# Side-chain chemistry at a nanobody interface with XoxI

The site on XoxI, a Streptomyces protein, mixes hydrophobic side chains with carboxylates and amides across helices, strands and loops. A binder has to cover the nonpolar surface without stripping water from polar groups and leaving them unpartnered. Every structure and binding outcome here is a prediction from modeled complexes, and none is measured.

Target sequence: MATTTASLDLPQDPDRVWQLIGGFGSLPDWLPYIPESELSEGGRVRRLTNQDGSVIIERLQAFDHDARSYSYAIEQAPFPVTGYLSTLRVHAVPGSPHASRVEWSGTFTPAGVGDAEAEDLFHGIYTDGLAALEKTMGA

Starting nanobody: QLQLVESGGGLVQAGGSLRLSCTASGSAQALGWFRQGPGKEREFVASIITDTGETYYVDSVKGRFTISRDNAKNTLYLQMNSLKSEDTAVYYCAAGNPYFGPGSGHWGKGTRVTVSS

This is the structural model for those sequences.
Amino acid sequence: MATTTASLDLPQDPDRVWQLIGGFGSLPDWLPYIPESELSEGGRVRRLTNQDGSVIIERLQAFDHDARSYSYAIEQAPFPVTGYLSTLRVHAVPGSPHASRVEWSGTFTPAGVGDAEAEDLFHGIYTDGLAALEKTMGA
Amino acid sequence: QLQLVESGGGLVQAGGSLRLSCTASGSAQALGWFRQGPGKEREFVASIITDTGETYYVDSVKGRFTISRDNAKNTLYLQMNSLKSEDTAVYYCAAGNPYFGPGSGHWGKGTRVTVSS
């Protein structure tokens, strides 16, 4: 089992950041790379279409509004892993009410690749997504 | 830093063919082509997932364009057949990951394709 985490510090309060990213269907609102997200099964499943038309299906595993976090698993995607579980979380910064730290993490079992290769793939995905969030929030 | 260099653009008659090449200085998990026509936004054309070989195309080029790569040369190709005037654009090579697609990462400087009628 391998794991990776990326984080981003933002000069916006946690509730403002969570308002943008905390909806399971909200990826198109801050990730230009994912222009479509369609919810099904009462909002527990999201069908993502990325900018090249490929489809990724993910299932919500946990949602905690007060902790400003949610976790999800992959049901369908072209990745060399099994048992994928990812968490998106917005942290408050003690003593800095107008600042946040966003953390995007994953745990997974590599399939046909080494731990470092799988970790680098998802670390890059999370870093790129957080960079897009930073740009969206700064606009 | 991954660098992408396109070549093979030029002037071609409608109905003709052209092959674009893109040499990469490193590896990426998703590679693809985008294009930007005069006065238009950049749009997706085609992509390939390096681990699986799976390919994707925008509807307007299906059956006419073929994306492929040569792993030994670290080179991406776009074979363009049955070209139309609306295919006139600057074509960009791009490299990214399979979640966000190739447009999420690195870009080449582009190569110009002009299709005359």

Numbering runs sequentially along each chain rather than by an antibody scheme. Each mutant is built on and compared with the reference, the best design so far, which at first is the starting nanobody.

## 1. N97Y

Binder N97, in CDR3, rests against I125 on a target helix. On a quick pass, N97Y seems to hurt predicted binding, and N97 stays. The mutant has no reliable pose to inspect, though a tyrosine ring may be too bulky for the space asparagine occupies.

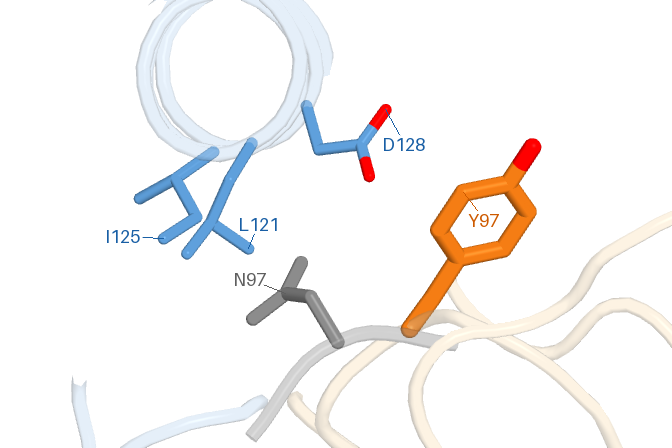
N97Y laid onto the reference pose, with the old side chain gray, the new one orange and target L121, I125 and D128 blue. Dashes in these pictures mark polar contacts in a single prediction; the text counts only contacts that most of the models share.

## 2. Y99F

Binder Y99, also in CDR3, lies among target I34, L48, I56, E58, F79 and I125. It hydrogen-bonds to target E58 and has a backbone hydrogen bond with N50. Compared with the reference, Y99F is predicted to reduce affinity, so it is dropped. The modeled placement is uncertain, but only the hydroxyl is removed, which suggests that its pairing with E58 matters.

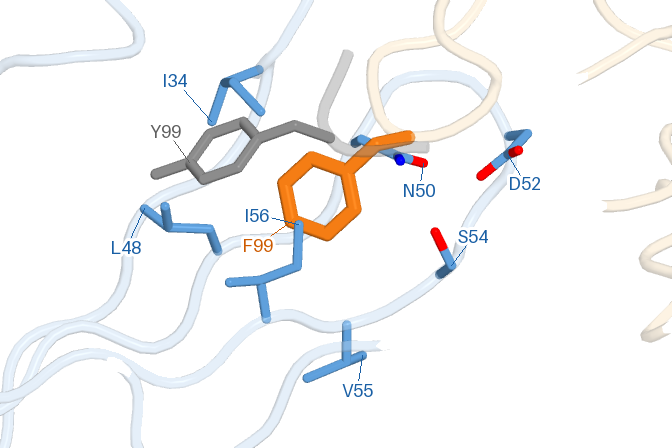
Y99F laid onto the reference pose, near target I34, L48, N50 and I56.

## 3. Y99L

Leucine replaces the same tyrosine, which spans the target's hydrophobic cluster and reaches E58. The predicted consequence is that binding worsens, and Y99 is kept. No dependable pose emerges. Leucine is hydrophobic, but it probably lacks both the reach and the polar tip this position needs.

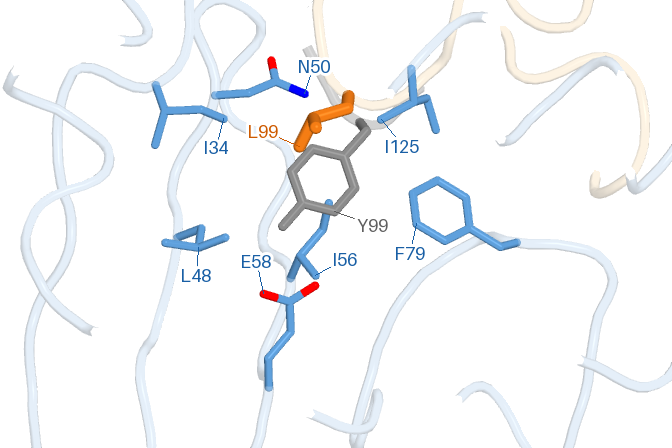
Y99L with target I34, L48, I56, E58, F79 and I125.

## 4. Q29H

Binder Q29, in CDR1, touches L121 on a target helix. A first look at Q29H shows a large gain in predicted binding, and this mutant becomes the reference.

Histidine keeps the L121 contact and adds a hydrogen bond to target D120. Elsewhere, binder D51 and T52 meet target P80 and binder E54 meets target P78, while binder S47 and Y56 lose their packing against target D52 and S54, respectively. A flat ring plausibly sits better on this helix than a flexible amide, and the hydrogen bond need not be the cause.

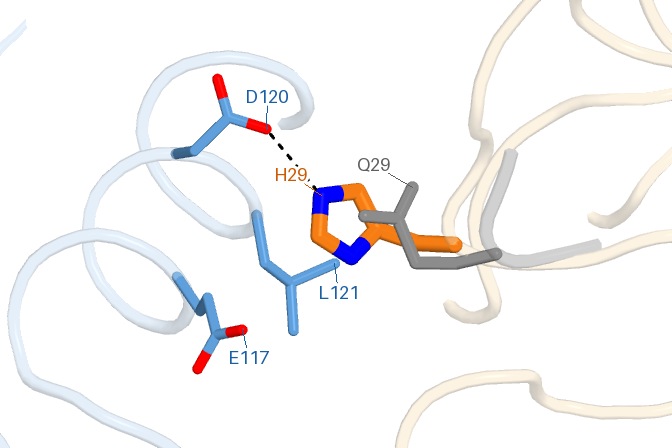
Q29H beside target E117, D120 and L121.

## 5. S47G+F100H

Binder S47, just before CDR2, hydrogen-bonds to target D52. F100, in CDR3, contacts target L31, Y33, I34, I125, D128 and G129. Against the reference, S47G+F100H is predicted to reduce affinity sharply, and neither substitution is kept. The complex cannot be modeled with confidence. Losing the serine hydroxyl or putting a polar ring in a largely nonpolar patch could each be costly, and the pair does not separate them.

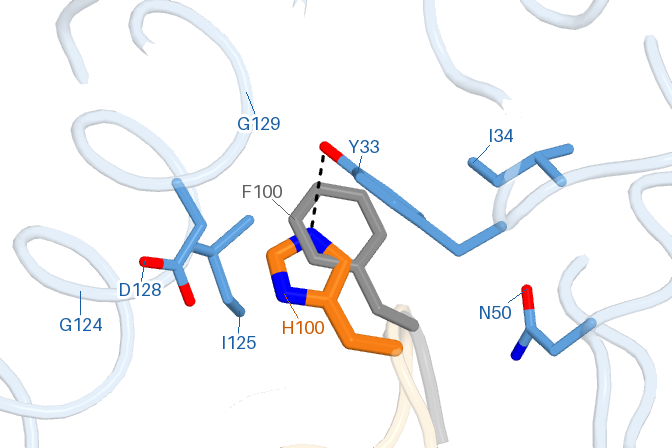
F100H among target Y33, I34, I125, D128 and G129.

## 6. D51I+S104K

Binder D51, in CDR2, touches target P80, and S104, in CDR3, touches target Y33. For D51I+S104K, the computed result is that binding improves, and both substitutions enter the reference.

I51 extends from P80 to target V113 and E117. K104 keeps the Y33 contact and adds a backbone hydrogen bond there, plus a salt bridge to target D128. Binder Y56 also shifts from target P78 to D52 and S54. Either the nonpolar packing or the charge pair could explain the gain, so this mutant alone credits neither.

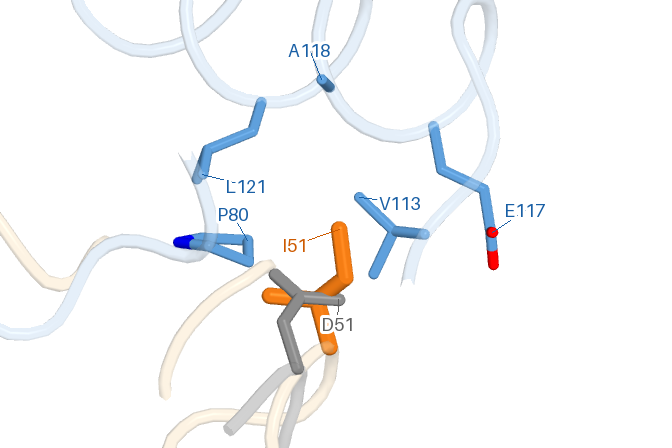
D51I with target P80, V113, E117, A118 and L121.

## 7. P98Y

Binder P98 sits against target F79 and L121 and has a backbone hydrogen bond with target N50. At first pass, P98Y appears to hurt predicted binding badly, and proline stays. With no trustworthy pose, the reason is conjecture: proline may hold CDR3 in the shape that presents Y99 and F100.

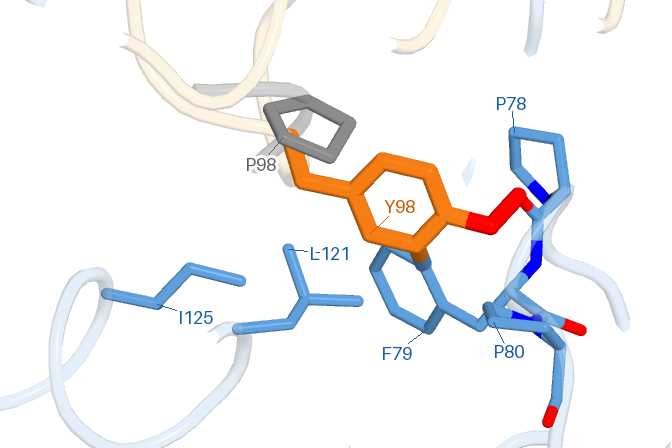
P98Y near target P78, F79, P80, L121 and I125.

## 8. K104S

This substitution restores serine at binder position 104, where lysine contacts target Y33 and pairs with D128. Relative to the reference, K104S is predicted to enhance affinity, and it is carried forward.

Serine retains only the packing against Y33. The salt bridge may not repay the cost of desolvating and ordering a long lysine. The new reference differs from mutant 4 only by D51I, which assigns the gain in mutant 6 to isoleucine.

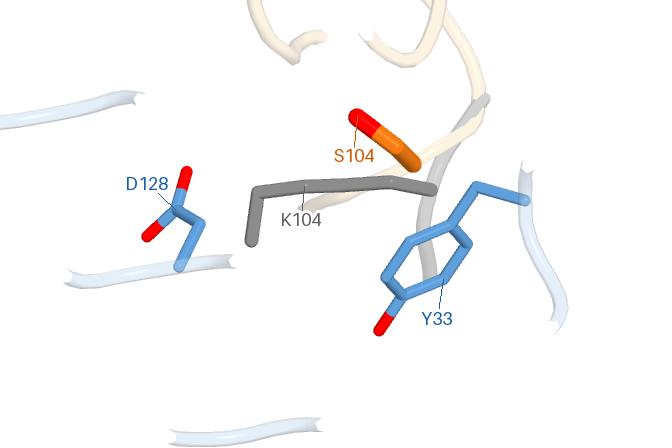
K104S beside target Y33 and D128.

## 9. P98M

Methionine replaces the binder proline that meets target N50, F79 and L121. The modeled consequence is that binding worsens greatly, so the reference stands. M98 still touches F79 and L121 and adds target P80, but the backbone hydrogen bond with N50 is gone. Binder H29 also loses target D120, and binder I49 loses target P78. Hydrophobic contact apparently cannot replace proline's compact shape and backbone constraint.

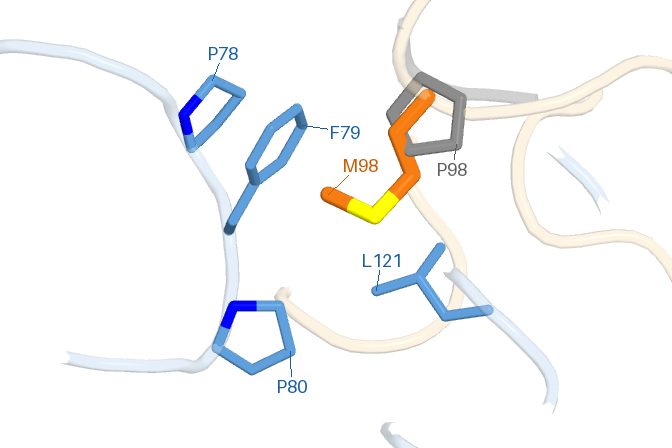
P98M with target P78, F79, P80 and L121.

## 10. I51H

Binder I51 spans target P80, V113 and E117. On a quick check, I51H seems to weaken predicted binding, and isoleucine stays. Histidine touches target F79 and P80 but gives up V113 and E117, while binder T52 comes away from P80. A branched aliphatic group probably fits this patch better than either histidine or aspartate.

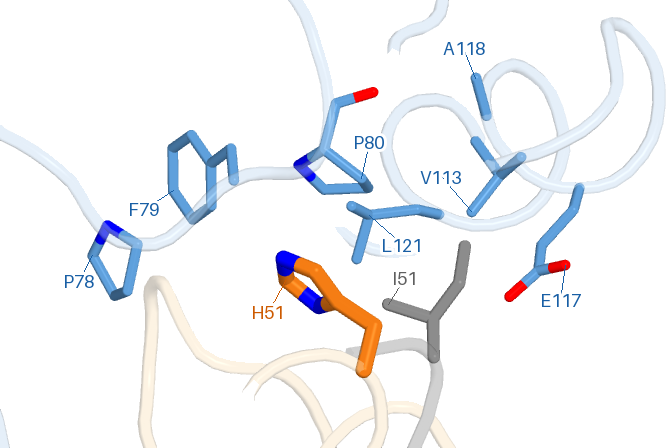
I51H near target F79, P80, V113 and E117.

## 11. P98V+G101T

Binder P98 engages target N50, F79 and L121, while G101, further along CDR3, only grazes N50. Compared with the reference, P98V+G101T is expected to lower affinity greatly, and both are discarded.

The nanobody shifts on the target. V98 meets target P78 and F79 without the N50 hydrogen bond, and T101 contacts target Y33 and hydrogen-bonds to D128. Binder H29 moves from target D120 to the P78–P80 loop. The loss fits the other proline replacements, although G101T may contribute.

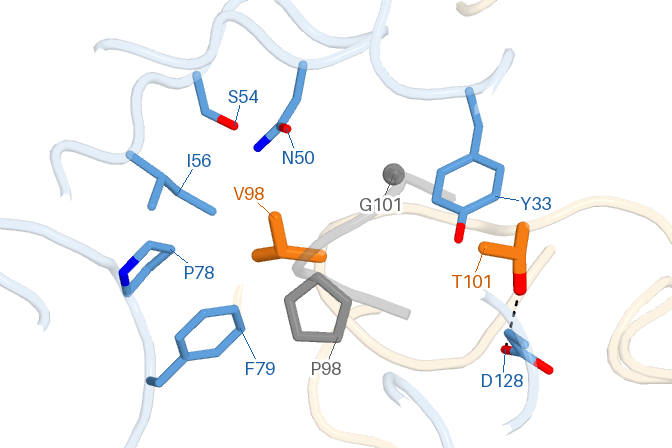
P98V+G101T with target Y33, N50, P78, F79 and D128.

## 12. S104W

Binder S104 lies against Y33 in a target loop. A quick pass on S104W points to much weaker predicted binding, so serine remains. The mutant finds no well-defined placement. Since serine also outranks lysine, this position may favor a small side chain.

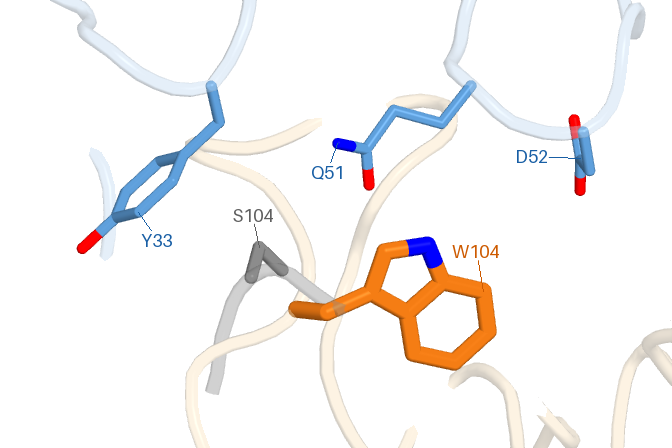
S104W laid onto the reference pose, near target Y33, Q51 and D52.

## 13. Y56N+P102Y

Binder Y56, at the end of CDR2, lies on target D52 and S54, and P102 in CDR3 just brushes D52. Y56N+P102Y is predicted to reduce affinity relative to the reference and is not kept.

N56 hydrogen-bonds to the D52 backbone. Y102 packs against and hydrogen-bonds to D52, and has a backbone hydrogen bond with target Q51. Meanwhile, binder I51 trades target V113 and E117 for L121. The new polar contacts may not make up for the altered packing, but neither substitution can be blamed alone.

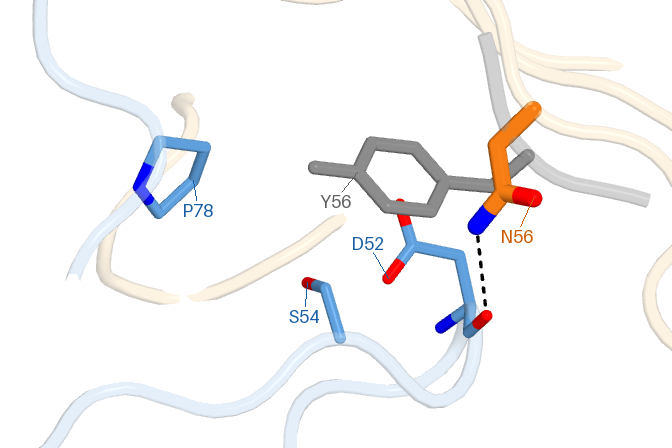
Y56N beside target D52, S54 and P78.

## 14. H29F

Binder H29 rests on target D120 and L121 and hydrogen-bonds to D120. For H29F, the computed result is that binding holds about level, and the reference keeps histidine. Phenylalanine covers the same residues without the hydrogen bond, and binder I51 loses target V113. This suggests that ring packing supplies most of the advantage over glutamine.

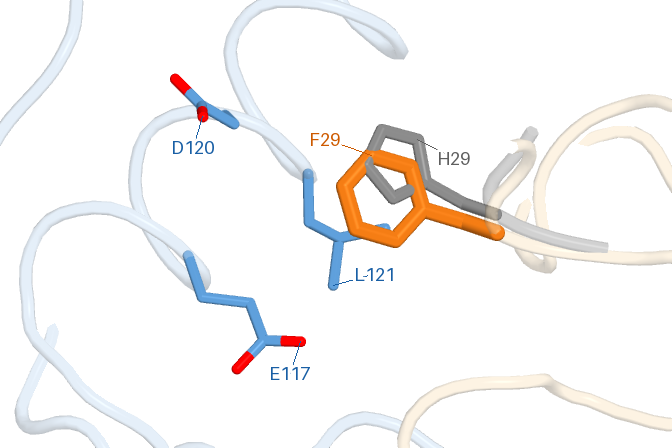
H29F with target E117, D120 and L121.

## 15. F100I

Binder F100 bridges the target loop bearing L31, Y33 and I34 and the helix bearing I125, D128 and G129. At first look, F100I seems to hurt predicted binding, and phenylalanine stays. Isoleucine reaches only Y33 and D128. Binder Y99 gains a hydrogen bond to target R46 but loses I34. The smaller side chain probably leaves hydrophobic surface uncovered.

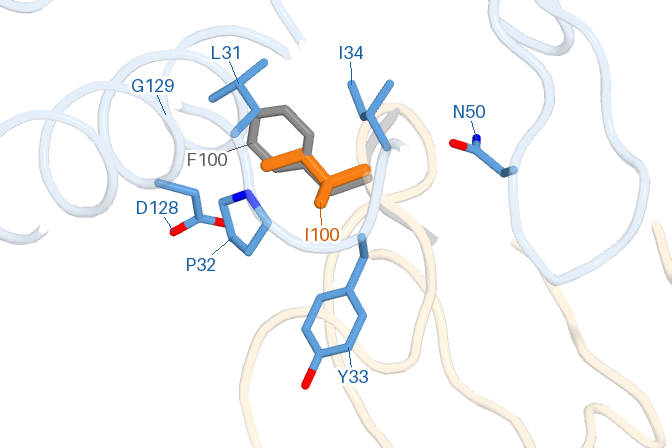
F100I among target L31, Y33, I34, D128 and G129.

## 16. H29Y+T52W

Binder H29 contacts target D120 and L121, and T52 in CDR2 touches target P80. Against the reference, H29Y+T52W is predicted to cut affinity severely, and neither is adopted.

Y29 keeps L121 but leaves D120 for target E117, hydrogen-bonding to its backbone. W52 touches target F79 and P80. Binder I51 loses E117, and binder N97 loses a hydrogen bond to target D128. The added bulk may disturb neighboring contacts, though each substitution's share is unresolved.

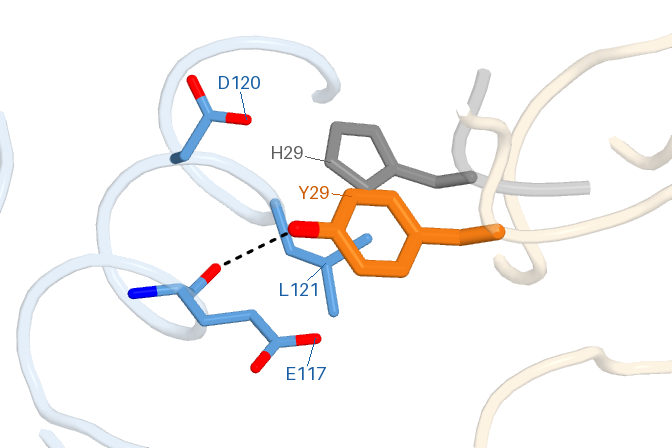
H29Y beside target E117, D120 and L121.

## The resulting design and what XoxI asks of a binder

The best design overall is mutant 8, which carries Q29H+D51I relative to the start. It is predicted to bind far better than the starting nanobody, and its interface is modeled with confidence.

Final nanobody: QLQLVESGGGLVQAGGSLRLSCTASGSAHALGWFRQGPGKEREFVASIITITGETYYVDSVKGRFTISRDNAKNTLYLQMNSLKSEDTAVYYCAAGNPYFGPGSGHWGKGTRVTVSS

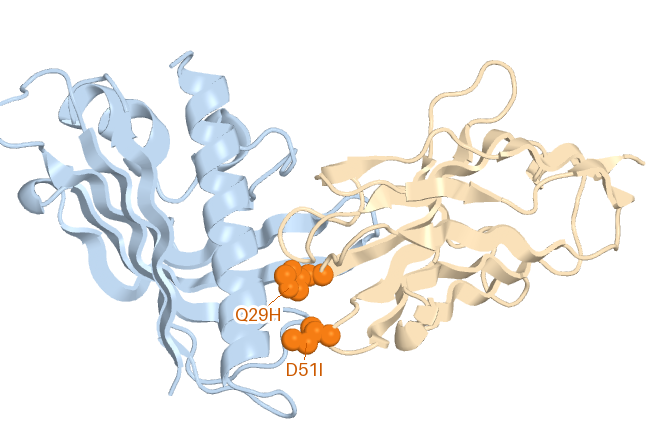
The whole final complex, with the target pale blue, the binder pale orange and the Q29H and D51I side chains as orange spheres.

The predictions favor an interface centered on binder P98, Y99 and F100. Proline likely sets the loop's shape, tyrosine fills the hydrophobic cluster while pairing with target E58, and phenylalanine spans a target loop and helix. Around this core, they favor histidine or phenylalanine at binder position 29, against target D120 and L121, and isoleucine at position 51, against target P80, V113 and E117. The compact N97 and S104 are preferred to the larger residues tried there.

The predictions disfavor replacing P98, removing the Y99 hydroxyl, making position 100 aliphatic or putting aspartate or histidine at 51. Binder S47, T52, Y56, G101 and P102 change only within unfavorable pairs, so their individual needs remain open. An added salt bridge or hydrogen bond is not enough to justify a substitution here, since several mutants gain one and are still predicted to bind less well than a design without it.